A minibinder against histidyl-tRNA synthetase

A helix-borne methionine, flanked by lysines and neighboring a patch of β-strands, marks the binding site on our target, histidyl-tRNA synthetase from Bacilli. All structures and outcomes here are a model's predictions, plausible but never checked by experiment.

Target sequence: MLALEEEGIELDIEENLDLFIVTMGDQADRYAVKLLNHLRHNGIKADKDYLQRKIKGQMKQADRLGAKFTIVIGDQELENNKIDVKNMTTGESETIELDALVEYFKK

Starting binder: SRERVRREALELIRKAENSGPDAAEYYYWFAAVKLADELGRWRKLFRLFLENDAADAVAELLRLLN

This is the structural model for those sequences.
Amino acid sequence: MLALEEEGIELDIEENLDLFIVTMGDQADRYAVKLLNHLRHNGIKADKDYLQRKIKGQMKQADRLGAKFTIVIGDQELENNKIDVKNMTTGESETIELDALVEYFKK
Amino acid sequence: SRERVRREALELIRKAENSGPDAAEYYYWFAAVKLADELGRWRKLFRLFLENDAADAVAELLRLLN
């Protein structure tokens, strides 16, 4: 059976993302895969880079995809359990715990 | 305050200068964010960061803050 994710392809072509996850480092990248799945399970339109681009390249991708929000996860964010959620339209940021990300989008 | 933001951005720039190229981009990004937040013109300043070398973009943002 082919699991091609066709519904995601058709739906995502014309929709803006809620969140683009920017990562630096292997630990953050592996964490972000799990976080992405968790966010998507909760109805949040999230994505991340799979080509191991540097931060600027990932931010270009987030901008091209029209992400409403971005977060940056590196080793410090994982150690501190804190991230800044950046509103890409207004520039406003809010520091939250990584565990609070789903709650952030449901408010 | 503007002075506090300038000092914090300079600290991040110094960390970037003392880092390898990948970690430097992380520090330059956060310096750019702090400067852009204070300047209040996020979208234009974000484009400046994307379109230029990270160190050059941060230097220009710092100049605009002065």

The binder faces the target mainly with its second and third helices. Each mutant changes the binder and is compared with the parent sequence, meaning the best design so far.

We begin with R47→I, in helix 3, where the arginine forms a salt bridge with target D63. This variant is predicted to bind far worse, and the model cannot place it reliably. Isoleucine has no charge to offer the aspartate, which probably explains the loss. R47 stays.

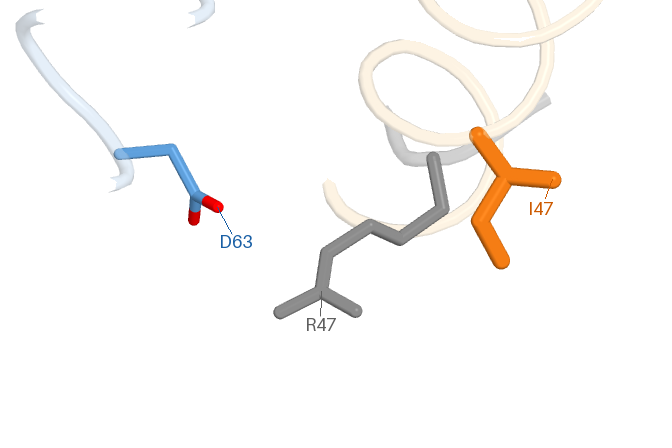
R47→I beside target D63, with the old side chain gray, the new one orange and target residues blue. Each close-up shows one of several predicted models, with close polar atoms joined by dashes; the text follows the consensus of the predictions, so the two can differ.

W29→L alters a helix 2 tryptophan that rests on target M59. The change is predicted to hurt binding severely and leaves no dependable complex. Leucine is also hydrophobic, but may be too small to cover the methionine as a broad ring does. We keep W29.

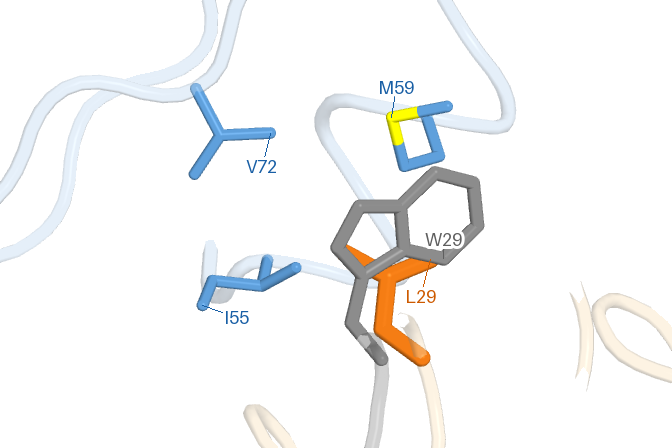
W29→L with target I55, M59 and V72.

Next door, F30→Y adds a hydroxyl to a ring lying against V72 on a target strand. Binding is expected to decrease, so F30 remains. The tyrosine trades V72 for target M24 and a hydrogen bond to target E77, while binder E25 slips off target K56. A new hydrogen bond apparently need not repay disturbed packing.

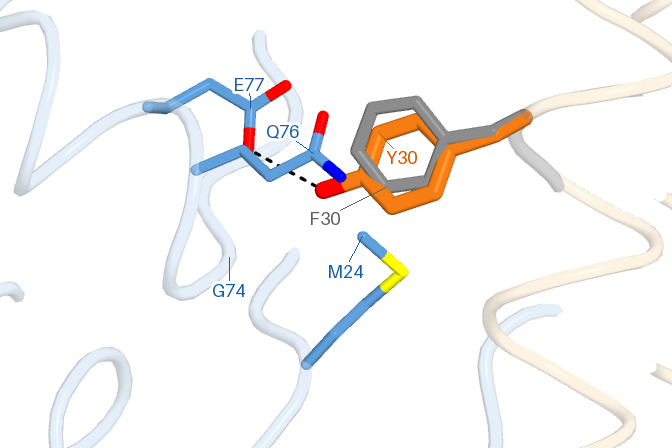
F30→Y near target M24, G74, Q76 and E77, with the old binder overlaid on the new pose.

F49→N replaces a helix 3 ring that leans on target K56. Binding probably deteriorates sharply, with no trustworthy pose, and the change is dropped. Lysine has a long hydrocarbon stem beneath its charge, which a short, polar asparagine would cover poorly.

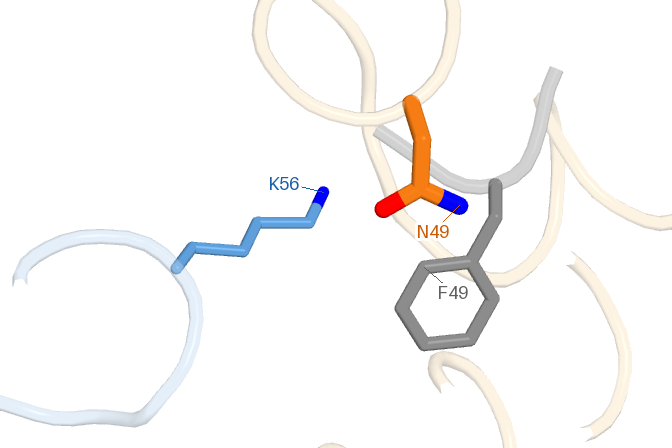
F49→N beside target K56.

L50→Q changes the adjacent leucine, which contacts target M59 and K60. This mutant may well bind far less tightly than the parent sequence, and its placement is uncertain. Glutamine likely brings a water-seeking amide onto a greasy surface. L50 is retained.

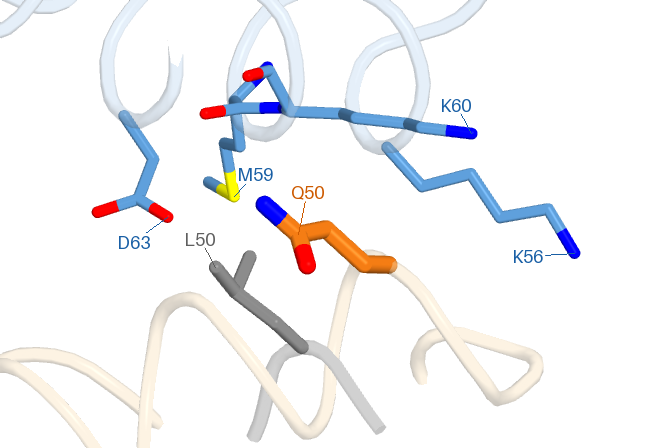
L50→Q with target K56, M59, K60 and D63.

F30→H returns to the ring over target V72. The variant is predicted to bind much worse, without a convincing docked structure, and is discarded. Histidine and tyrosine both add polarity, suggesting that this spot prefers a purely nonpolar ring.

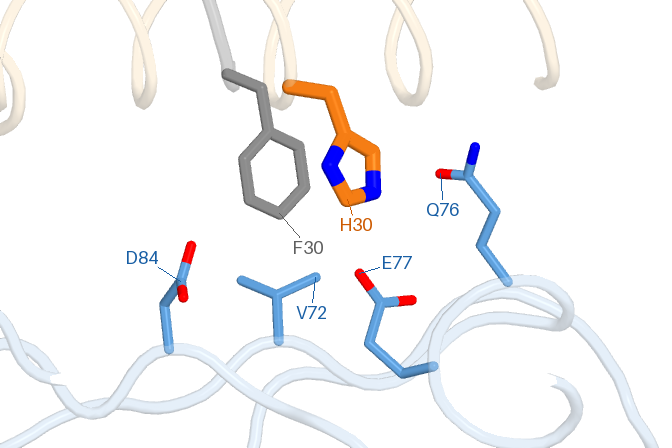
F30→H among target V72, Q76, E77 and D84.

A54→P sits in helix 4, where alanine only grazes target K56. The change is predicted to be neutral and is not adopted. Proline makes no lasting contact, and binder E25 shifts its packing from target I55 and K56 to K54. Proline is often tolerated near a helix's start, as it seems to be here.

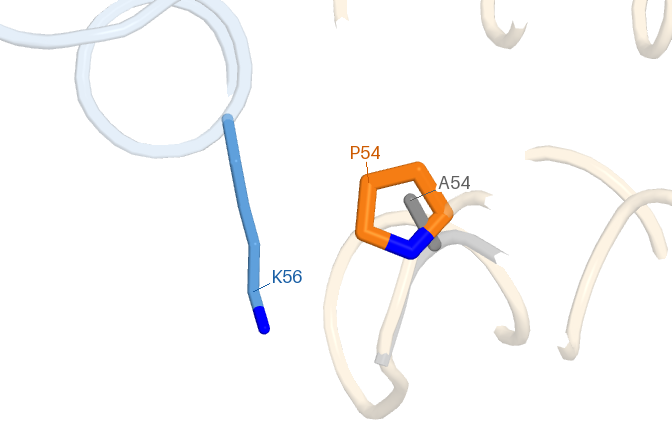
A54→P near target K56.

E25→L removes a helix 2 glutamate that lies against target I55 and K56 and hydrogen-bonds to their backbone. Binding is expected to decrease, so E25 stays. Leucine finds no stable contact, and binder F49 loses touch with K56. A greasy side chain may suit this lysine-rich edge less than an acid does.

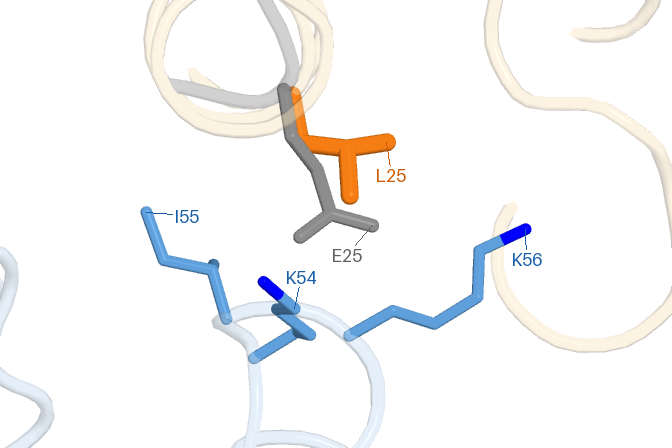
E25→L with target K54, I55 and K56.

F46→L alters a helix 3 ring nestled among target M59, D63 and M88. Binding probably deteriorates, and we keep F46. Leucine loses M59 and only brushes the other two, so it seems too short to span the space between the methionines.

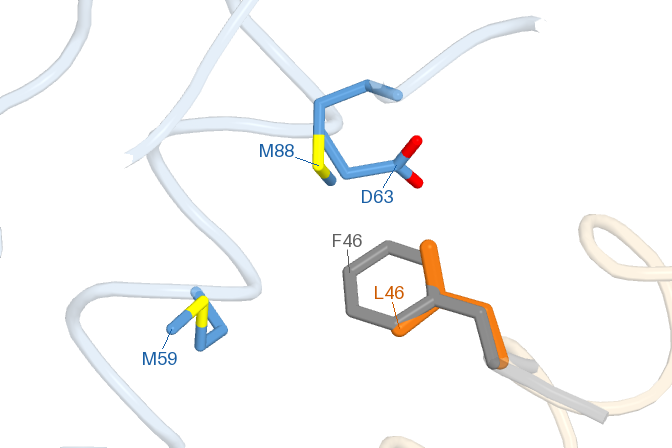
F46→L among target M59, D63 and M88.

R43→E reverses the charge of a helix 3 residue with no persistent target contact. The mutant may well bind far less tightly; it has no reliable pose and is set aside. The parent's contacts do not explain this, though losing a positive charge near target D63 could matter.

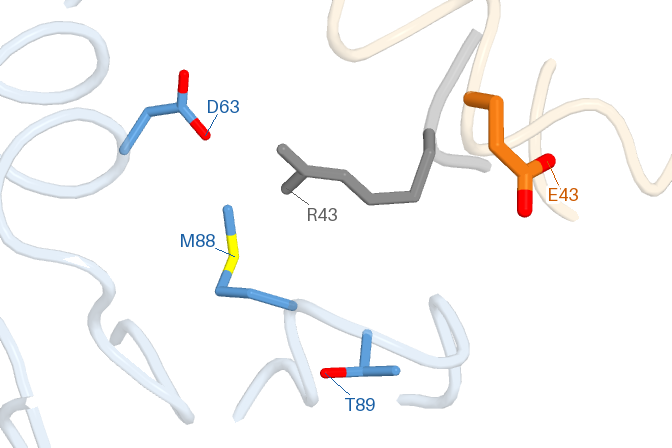
R43→E overlaid on the earlier design's pose, near target D63, M88 and T89.

A54→G strips away the methyl group that skims target K56. This variant is predicted to bind about as well, leaving the parent sequence unchanged. Glycine still just reaches K56, while binder E25 loses its backbone hydrogen bonds and its packing on target I55. Those contacts therefore look dispensable.

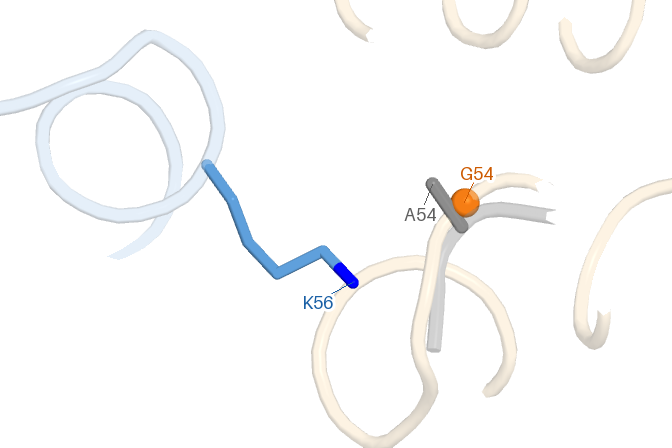
A54→G near target K56.

W29→Q puts an amide in place of the ring on target M59. The change is predicted to hurt binding badly, yields no credible complex and is rejected. With both leucine and glutamine falling short, a large aromatic surface seems to be what counts.

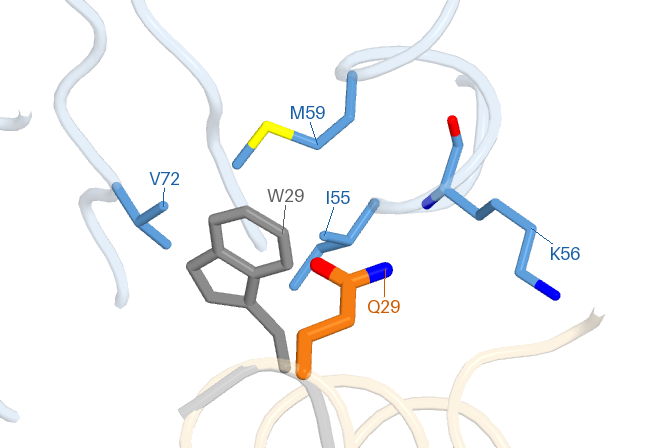
W29→Q overlaid on the earlier design's pose, with target I55, K56, M59 and V72.

E25→R swaps the acid bonded to the backbone of target I55 and K56 for a base. Binding is expected to fall steeply, and no pose is well supported. Repulsion from target K54 and K56 could explain why arginine fares worse than leucine. E25 remains.

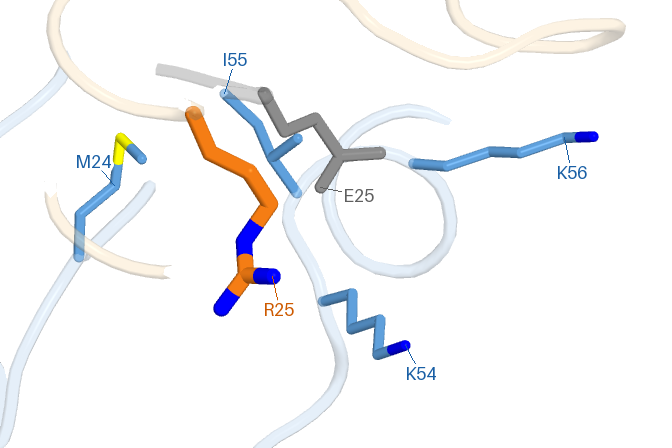
E25→R with target M24, K54, I55 and K56.

R43→Y revisits the arginine that lacks a regular target partner. Binding probably deteriorates greatly, with the binder's position left in doubt, so R43 stays. Since a neutral replacement suffers as an acidic one does, the arginine itself likely contributes something the parent's contacts miss.

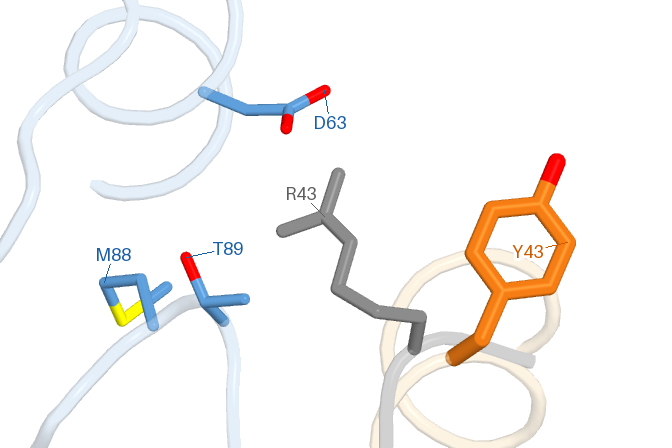
R43→Y overlaid on the earlier design's pose, near target D63, M88 and T89.

A54→S adds a hydroxyl to the alanine at the fringe of target K56. This mutant may well bind far more tightly, and it becomes the parent sequence. Serine hydrogen-bonds to K56, and the backbone of binder F49 now does too, while binder E25 gives up its backbone bonds and its packing on target I55. Together with the backbone of binder N52, the new partners plausibly hold the lysine in a polar cradle that proline and glycine cannot complete.

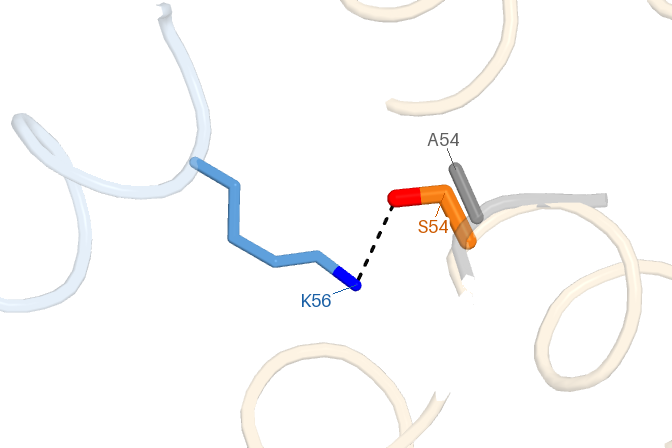
A54→S beside target K56.

F49→D, made with S54 in place, replaces the ring lying along target K56 at a position whose backbone also bonds to it. The variant is predicted to bind far worse, cannot be docked with confidence and is dropped. Even an opposite charge seems no substitute for covering the lysine's stem, echoing the asparagine result.

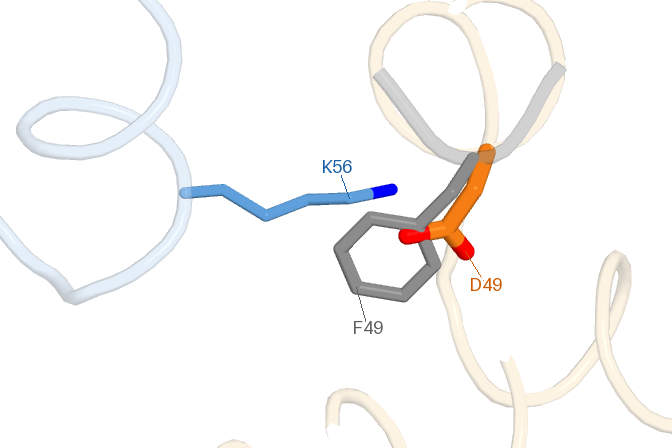
F49→D beside target K56.

F49→W enlarges that same ring against target K56. The change is predicted to help binding and is carried forward. Tryptophan keeps the packing and the backbone hydrogen bond to K56 and also reaches target M59, so the gain probably comes from burying more nonpolar surface.

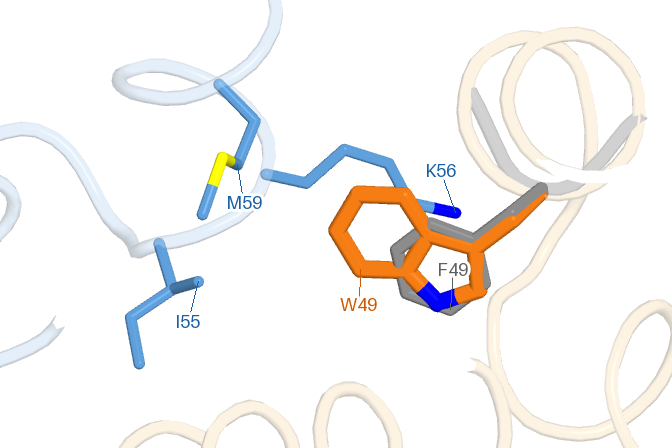
F49→W with target I55, K56 and M59.

The best design overall is F49→W/A54→S, with a confidently modelled interface and far better predicted binding than the start.

Final binder: SRERVRREALELIRKAENSGPDAAEYYYWFAAVKLADELGRWRKLFRLWLENDSADAVAELLRLLN

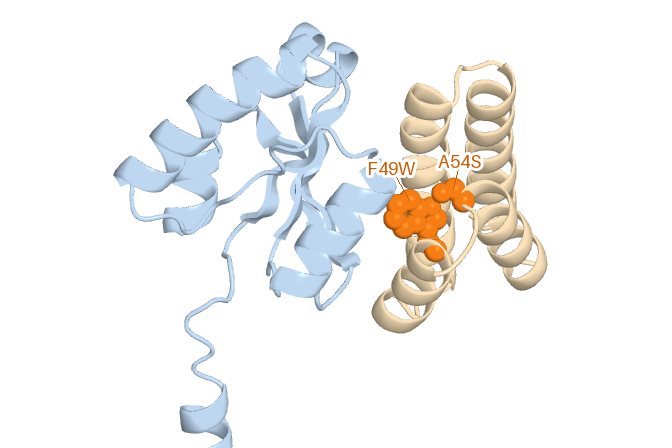
The final complex, with the target pale blue, the binder pale orange and the changed side chains as orange spheres.

For this target, the predictions favor broad hydrophobic cover over M59, supplied by binder W29, F46, W49 and L50, and a nonpolar ring, F30, against target V72. Target K56 is best served by both an aromatic along its stem, preferably tryptophan at binder position 49, and hydrogen bonds from binder S54 and the backbone at 49 and 52.

They also favor arginines at binder positions 43 and 47, both of which pair with target D63 in the final model, where R43 also bonds to the backbone of target M88 and rests on T89. Glutamate remains the best residue tried at binder position 25, although it ends without a steady contact. Binder D22 pairs with target K54, Y26 bonds to target E77 amid hydrophobic neighbors, and W42 and V33 lie against target K86, but these positions are untested.

The changes the predictions disfavor are smaller or polar residues at binder positions 29 and 49, a smaller one at 46, added polarity at 30 or 50, loss of either arginine, and above all at position 25, a positive charge facing the target's lysines.